Substitutions in a minibinder against a Rhodobacterales PIN domain protein

The target, a PIN domain-containing protein from Rhodobacterales, has the sequence: MDSGPLVLFVFGTLRLDLVGTGKTQQHTQRMWQKLNDELLEIRKHISLPNVLTEASNHLGSGKQQAVDGAAFALSRYIANLEEIFQPSKNVTQLSEYEKVGLADAAIISCVPRLKKEKVRVFTQDYQLYNRLSQSDVDCVNIMHWLTPNRKYYS

The starting design, a minibinder of 72 residues, has the sequence: NNVSYPYLLFWYEVGKLILRMLEEGKGSRRERKGRLEILRKVAEILKDSPDPEFQRFYRELKRFIREVERAA

Here is the predicted structure of the unmutated complex.
Amino acid sequence: MDSGPLVLFVFGTLRLDLVGTGKTQQHTQRMWQKLNDELLEIRKHISLPNVLTEASNHLGSGKQQAVDGAAFALSRYIANLEEIFQPSKNVTQLSEYEKVGLADAAIISCVPRLKKEKVRVFTQDYQLYNRLSQSDVDCVNIMHWLTPNRKYYS
Amino acid sequence: NNVSYPYLLFWYEVGKLILRMLEEGKGSRRERKGRLEILRKVAEILKDSPDPEFQRFYRELKRFIREVERAA
């Protein structure tokens, strides 16, 4: 998972009633439920230190009353995932780094492995989604789950 | 459900935390309602696990949820 969906997952697990507020203002409880349903069917969870650090900062640094149990819940999720270690000095050599930042560039640096292992990437960033899709990585943009229920595009 | 054991363990450990929060704290009605909703989902996730510890916790969750619903 990219940091955005990971924040939604952890925050919603602890305060589902507050999904749609603060750091989750762009999310819904139905998005949380759909994300959880997808994750329940996944055998192995994979992440990167850069992604986990961003999620940790969003869960703790953005709120004065940090959600009780967020640090614990994140630590328990991390305890059993497989972590890919990419030296940051190698990641910053990617041509995309200056455009997308270190965390997204770290994900892009893993494309050969993501393809080989058929990893599904969850993100909420349309630029990262497009970039990974162009490389034939199985990528889900969770913002696509917010399809408005209108007859015509709004 | 073929939920992976590491992911079941996540929900077991986080579920214990949330249950403790409900037992110890007097949150708002909205806050308690949201946490109870999560505990119902934890129970569903652990329900069919063959692991004795997860089954013991599942039964504890069922009992707690029943008591809360009866008191409401």

The site on the target includes helical residues around Phe9 and Thr13, from Trp32 to Leu40, and from Phe72 to Asn80, together with loop residues such as Arg15, Arg43 and Asp68. The binder meets it with an N-terminal loop and two helices. All structures and binding effects here are computed and have yet to be confirmed by experiment. Each round modifies the best design so far and is compared with it, and every substitution is in the binder.

Round 1 introduces Ser4→Ala/Tyr7→Pro. Ser4, in the N-terminal loop, rests against target Arg43. Tyr7, in the first helix, packs against target Phe9, Leu39, Leu40 and His45 and hydrogen-bonds to Asn36. The variant's predicted engagement with the target fades, and no reliable bound structure emerges. Proline offers neither the ring nor the hydroxyl of tyrosine and can distort a helix, which makes it the likelier cause, although Ala4 may contribute.

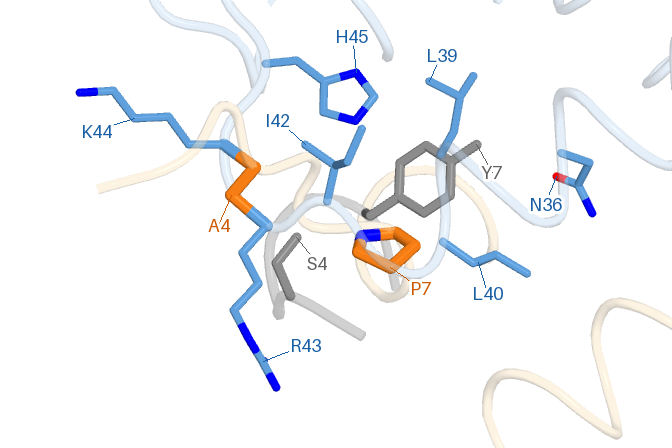
Tyr7→Pro and Ser4→Ala near target Asn36, Leu39, Leu40 and Arg43, with old side chains in gray, new ones in orange and target residues in blue. Throughout, dashed lines are the polar contacts of just the one model drawn; some don't hold up in repeat predictions, and the text doesn't count them.

Round 2 tests Glu13→Arg/Glu31→Val. Glu13, in the first helix, lies against target Phe72 and forms a salt bridge with Arg76, while Glu31, in the second helix, touches target Arg15. Upon these substitutions, the complex is predicted to form far less readily. The variant cannot be placed with confidence. Both changes remove a negative charge beside a target arginine, and Arg13 would probably repel its predecessor's partner.

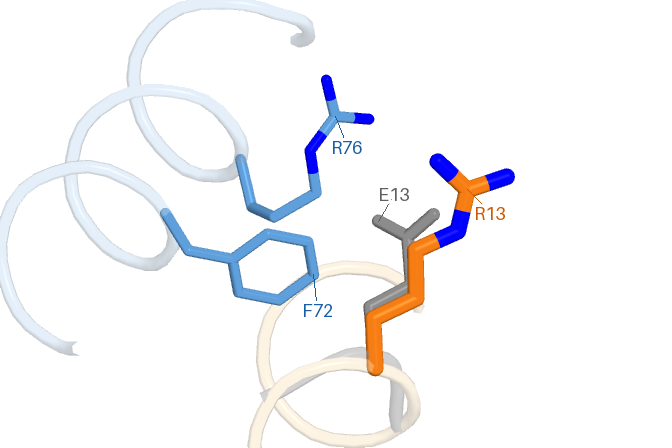
Glu13→Arg beside target Phe72 and Arg76.

Round 3 combines Tyr7→Ile/Leu17→Ile/Ile38→Asn. Tyr7 has the contacts described above, Leu17 in the first helix covers target Gly69 and Phe72, and Ile38 in the second meets target Thr13, Leu16 and Trp32. The predicted outcome is a loss of binding, with the arrangement of the complex left uncertain. Isoleucine cannot supply the hydrogen bond to target Asn36 and has less reach than tyrosine, but any of the three changes could be responsible.

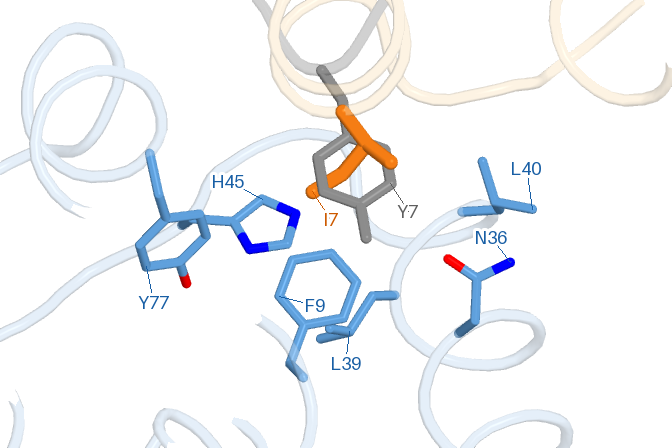
Tyr7→Ile among target Phe9, Asn36, Leu39, Leu40 and His45.

In round 4, the change is Val3→Met/Ser4→Met/Phe10→Leu. Val3 and Ser4 touch target Leu40 and Arg43, respectively, and Phe10, in the first helix, sits among target Phe9, Arg76 and Tyr77. The outcome for predicted binding is a steep decline, and the modelled placement is unreliable. Removing a ring from this aromatic cluster may weaken packing, and two long methionines may fit poorly where the loop meets the target.

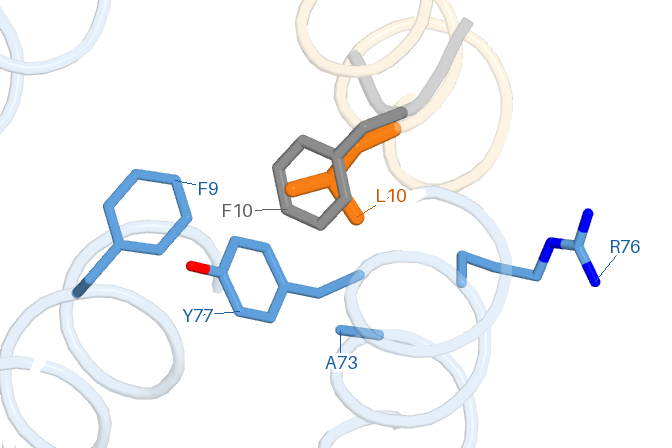
Phe10→Leu beside target Phe9, Ala73, Arg76 and Tyr77.

Round 5 makes the single substitution Glu13→Ile, at the residue that touches target Phe72 and pairs with Arg76. The variant's predicted engagement fades sharply, leaving no dependable structure of the complex. Because nothing else changes, the loss belongs to this position. A hydrophobic side chain might suit the neighbouring phenylalanine, but apparently cannot compensate for the missing salt bridge.

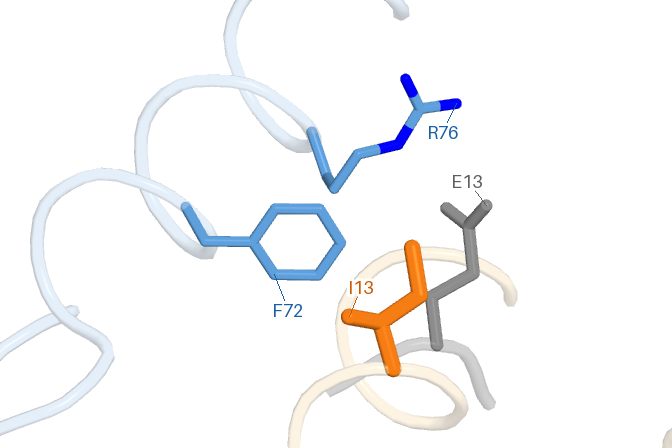
Glu13→Ile next to target Phe72 and Arg76.

Round 6 applies Glu13→Met/Glu31→Ser, replacing the glutamates that face target Arg76 and Arg15. The complex is expected to form much less readily, and its geometry is unresolved. Methionine is flexible and unbranched but uncharged, so the result is consistent with a need for the carboxylate at position 13. The separate effect of Ser31 is unknown.

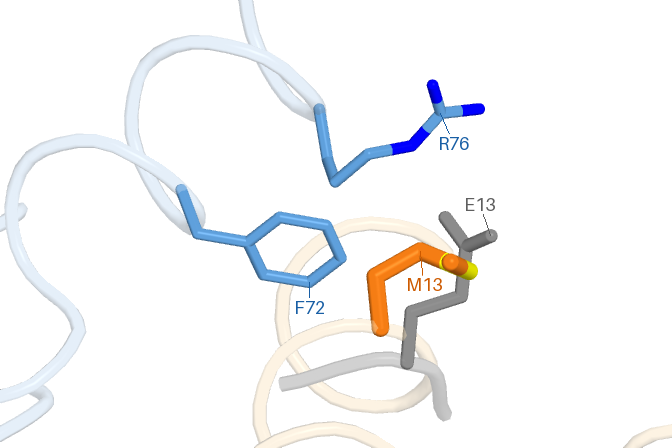
Glu13→Met alongside target Phe72 and Arg76.

Round 7 tests Ile38→Gln, where isoleucine makes nonpolar contact with target Thr13, Leu16 and Trp32. The predicted outcome is a gain in binding. Gln38 still packs against target Thr13 and now hydrogen-bonds to the backbone of Gly12 and Thr13. Its amide probably satisfies backbone groups that isoleucine could only cover. This seems to outweigh the lost packing on target Leu16 and Trp32, as well as the loss of binder Arg30's backbone hydrogen bond and packing with target Asp17. The variant becomes the best design so far.

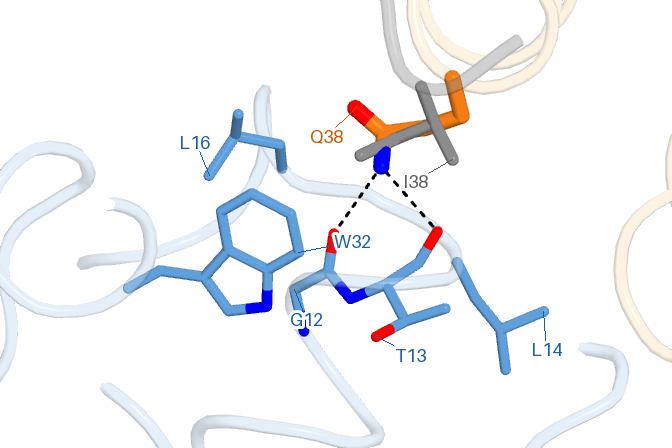
Ile38→Gln near target Gly12, Thr13, Leu14, Leu16 and Trp32.

In round 8, the binder receives Ser4→Asn/Ile18→Leu/Lys41→Glu. Ser4 touches target Arg43, Ile18 in the first helix packs against target Leu14, and Lys41 in the second lies on target Trp32 and hydrogen-bonds to Gln33. The outcome for predicted binding is a decline. Asn4 forms hydrogen bonds to the target backbone at Leu39, Leu40 and Ile42, and the binder's new Glu41 bonds to target Asn36. However, Leu18 only grazes target Thr13 and Leu14, position 41 leaves target Trp32, and binder Val3 loses target Leu40. The added hydrogen bonds apparently do not make up for the lost packing.

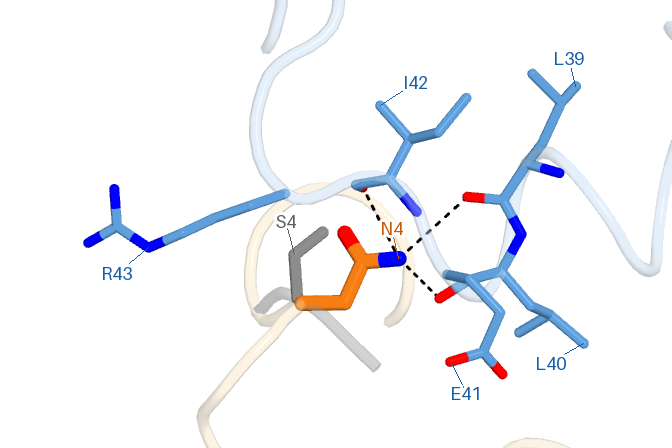
Ser4→Asn beside the target segment from Leu39 to Arg43.

Round 9 introduces Glu13→Leu into the Gln38 design, in which the glutamate still packs against target Arg76 and forms a salt bridge with it. The variant's predicted engagement falls steeply, and no convincing complex is obtained. Leucine suits a helix well, so the missing charge is a more plausible explanation than a disturbed backbone, in agreement with the other replacements of Glu13.

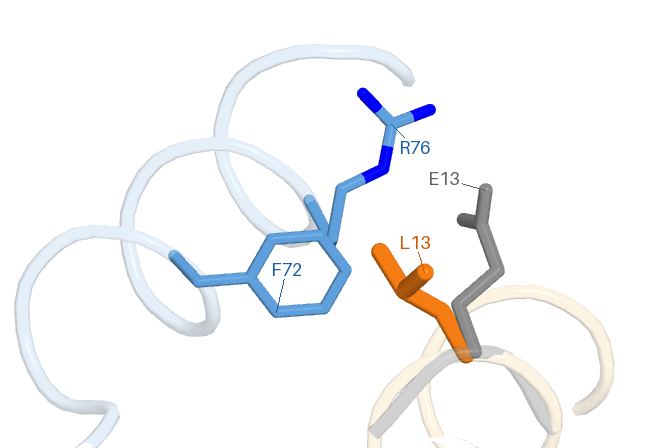
Glu13→Leu near target Phe72 and Arg76, with the variant superimposed on the earlier design's pose.

Round 10 pairs Arg30→Phe/Gln38→Trp in the second helix. Arg30 forms a salt bridge with target Asp17 while lying near the like-charged Arg15, and Gln38 bonds to the target backbone at Gly12 and Thr13. Upon these substitutions, the complex is predicted to form far less readily. No trustworthy placement is found. Any relief of charge repulsion seems to be outweighed by the loss of polar interactions, and tryptophan may be too bulky so close to the target backbone.

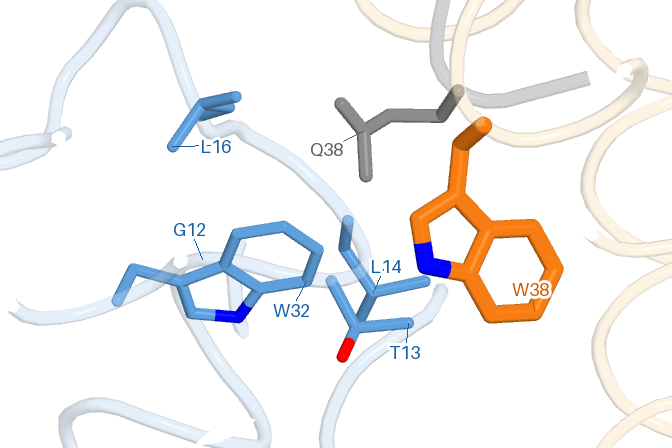
Gln38→Trp near target Gly12, Thr13, Leu14, Leu16 and Trp32.

Round 11 examines Phe10→Leu alone. In the best design so far, the ring contacts target Phe9, Thr13, Arg76 and Tyr77. The predicted outcome is a loss of binding. Leu10 keeps the other contacts but no longer reaches target Thr13. Elsewhere, binder Glu13 and Gln38 gain target Phe72 and Leu14, whereas binder Tyr7, Gln38 and Ile45 lose target His45, Thr13 and Leu40, respectively. The smaller side chain probably fills the aromatic cluster less well and lets the binder shift.

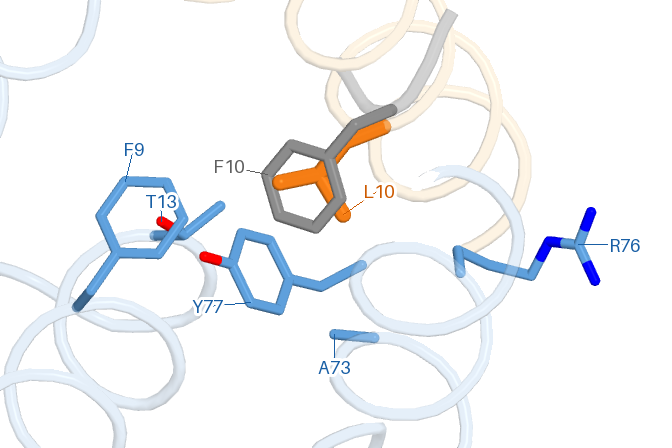
Phe10→Leu among target Phe9, Thr13, Ala73, Arg76 and Tyr77.

In round 12, the change is Phe10→Val/Gly34→His. Phe10 occupies the same cluster, and Gly34, in the second helix, is only marginally in contact with target Asp17. The outcome for predicted binding is a large decline, without a credible bound structure. Valine is smaller than leucine and would leave more of the cluster unfilled, although histidine may also crowd a position that previously had no side chain.

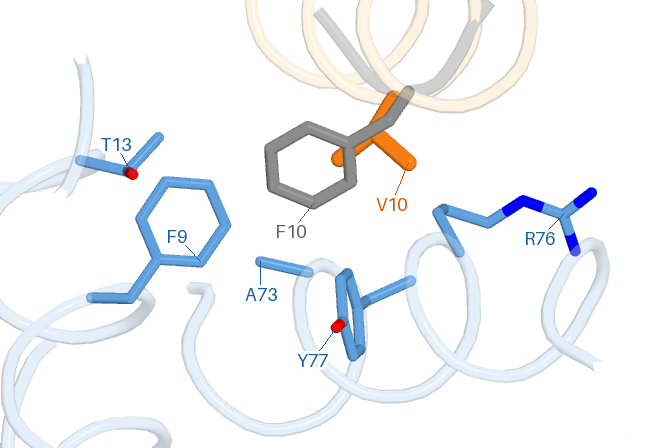
Phe10→Val near target Phe9, Thr13, Arg76 and Tyr77, with the variant superimposed on the earlier design's pose.

Round 13 introduces Pro6→Ile/Trp11→Met, both in the first helix. Pro6 touches target Asn80, and Trp11 lies against target Thr13 and Trp32. The variant's predicted engagement intensifies. Ile6 lightly brushes target Arg43, Lys44, His45 and Asn80, and Met11 packs against target Phe9 and Thr13. Binder Asn2 now touches target Glu41, and Ser4 gains a backbone-to-backbone hydrogen bond with target Leu40. Binder Tyr7 trades target Leu39 and His45 for packing on Asn36, while Gln38 loses its packing on target Thr13. The pair may let the N-terminal loop settle closer to the target, but neither substitution can be credited separately. Both are carried forward.

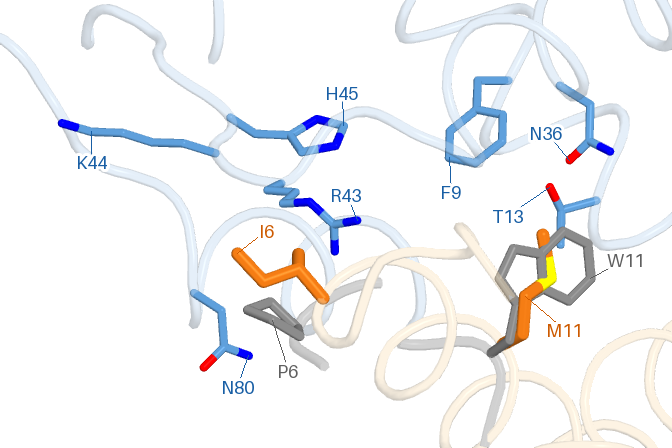
Trp11→Met and Pro6→Ile with target Phe9, Thr13, Asn36, Arg43, His45 and Asn80.

Round 14 tests Ser4→Glu/Leu17→Ile/Met21→Phe. Ser4 now bonds to the target backbone at Leu40 and Ile42 and touches Arg43. In the first helix, Leu17 covers target Gly69 and Phe72, and Met21 meets target Asp68. The complex is expected to form much less readily. Glu4 keeps the bond to target Leu40 and packs along Glu41 to Arg43, but loses the bond to Ile42. Ile17 contacts target Leu14, Phe72 and Ala73, and Phe21 stays on target Asp68. Binder Phe10 exchanges target Arg76 for Val10, binder Val14 exchanges target Ala73 for Thr13, and binder Arg35 loses a salt bridge with target Asp68. The lost polar bonds and an apparent shift of the first helix may together explain the result.

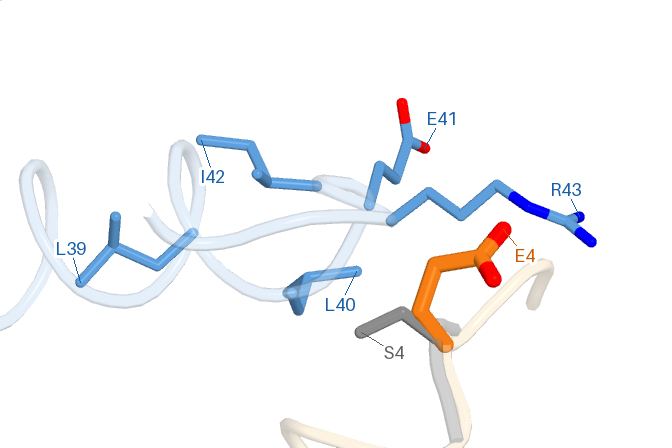
Ser4→Glu along target Leu39, Leu40, Glu41, Ile42 and Arg43.

Round 15 combines Asn1→Ser/Val3→Pro/Lys41→Phe. Asn1 has no consistent contact with the target, Val3 rests on target Leu40, and Lys41 at this stage touches target Leu16. The predicted outcome is a large gain in binding. Ser1 only skims target Leu40 and Glu41, Pro3 keeps the contact with Leu40, and Phe41 packs against target Trp32. Binder Asn2 replaces its packing on target Glu41 with a backbone hydrogen bond, Ser4 packs against that same residue, and Gln38 regains its packing on target Thr13. Aromatic contact with the tryptophan and a loop stiffened by proline are both plausible contributors. All three substitutions are retained.

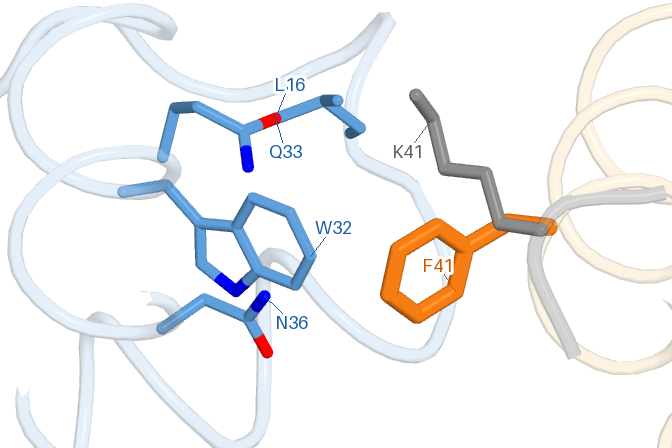
Lys41→Phe near target Leu16, Trp32, Gln33 and Asn36.

In round 16, the binder receives Leu9→Phe/Ile18→Phe/Gln38→His. Leu9, in the first helix, is at the fringe of target Asn80, and Ile18 packs against target Leu14. Gln38 bonds to the target backbone at Gly12 and Thr13 and packs against Thr13, Leu14 and Leu16. The outcome for predicted binding is no real change. The binder's Phe9 grazes target Arg76, Ala79 and Asn80, Phe18 stays on target Leu14, and His38 makes only faint contact with target Thr13. Binder Ile6, Phe10 and Arg30 gain target Leu81, Ala73 and Asp17, respectively, while Ser4 and Val14 lose some packing. These gains may offset the missing glutamine bonds, though the contacts do not settle the matter. The substitutions are not retained.

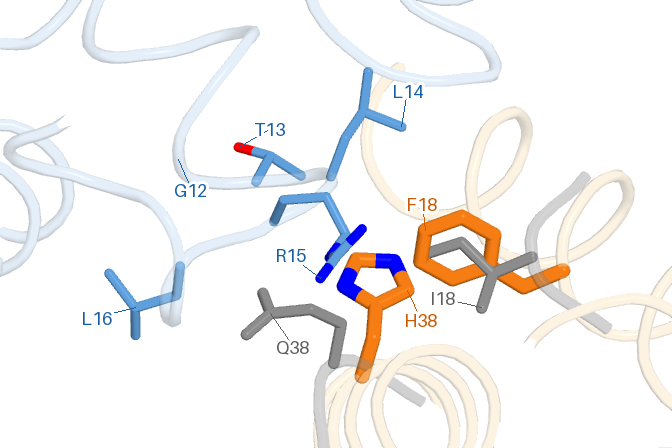
Gln38→His and Ile18→Phe beside the target segment from Gly12 to Leu16.

The best design overall is that of round 15, carrying Asn1→Ser/Val3→Pro/Pro6→Ile/Trp11→Met/Ile38→Gln/Lys41→Phe. It has a confidently modelled interface and is predicted to bind far better than the starting design. Its sequence is: SNPSYIYLLFMYEVGKLILRMLEEGKGSRRERKGRLEQLRFVAEILKDSPDPEFQRFYRELKRFIREVERAA

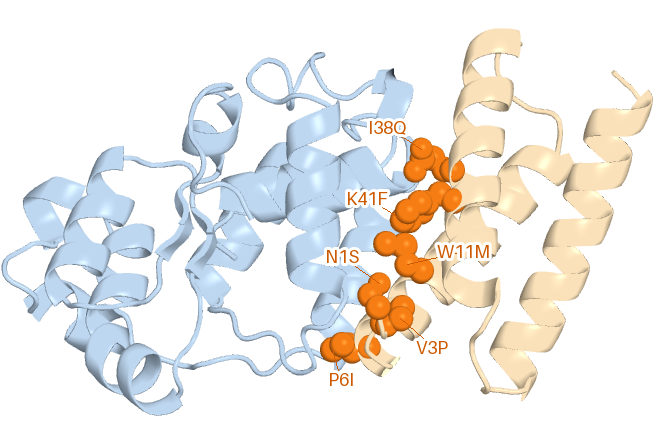
The final complex, with the target in pale blue, the binder in pale orange and side chains that differ from the start as orange spheres.

Against this target, the predictions most clearly favor a glutamate at binder position 13, paired with target Arg76, and a phenylalanine at position 10, among target Phe9, Thr13, Arg76 and Tyr77. At position 38, they prefer glutamine, which can bond to the target backbone at Gly12 and Thr13, to isoleucine, although a histidine variant with other changes holds level. Evidence from combined substitutions also supports Tyr7 against target Phe9, Asn36 and Leu40, nonpolar Ile6 and Met11 nearby, and aromatic Phe41 on target Trp32. It likewise favors a loop with Pro3 and a small, polar Ser4 running along target Leu40 to Arg43. Binder Val14, Leu17, Ile18 and Met21 complete the packing along the first helix. The changes to avoid, on these predictions, are hydrophobic or positive side chains at position 13 and smaller aliphatic ones at position 10. Replacing Tyr7, enlarging Ser4 and placing tryptophan at position 38 also appear unfavorable, but each is seen only alongside other substitutions.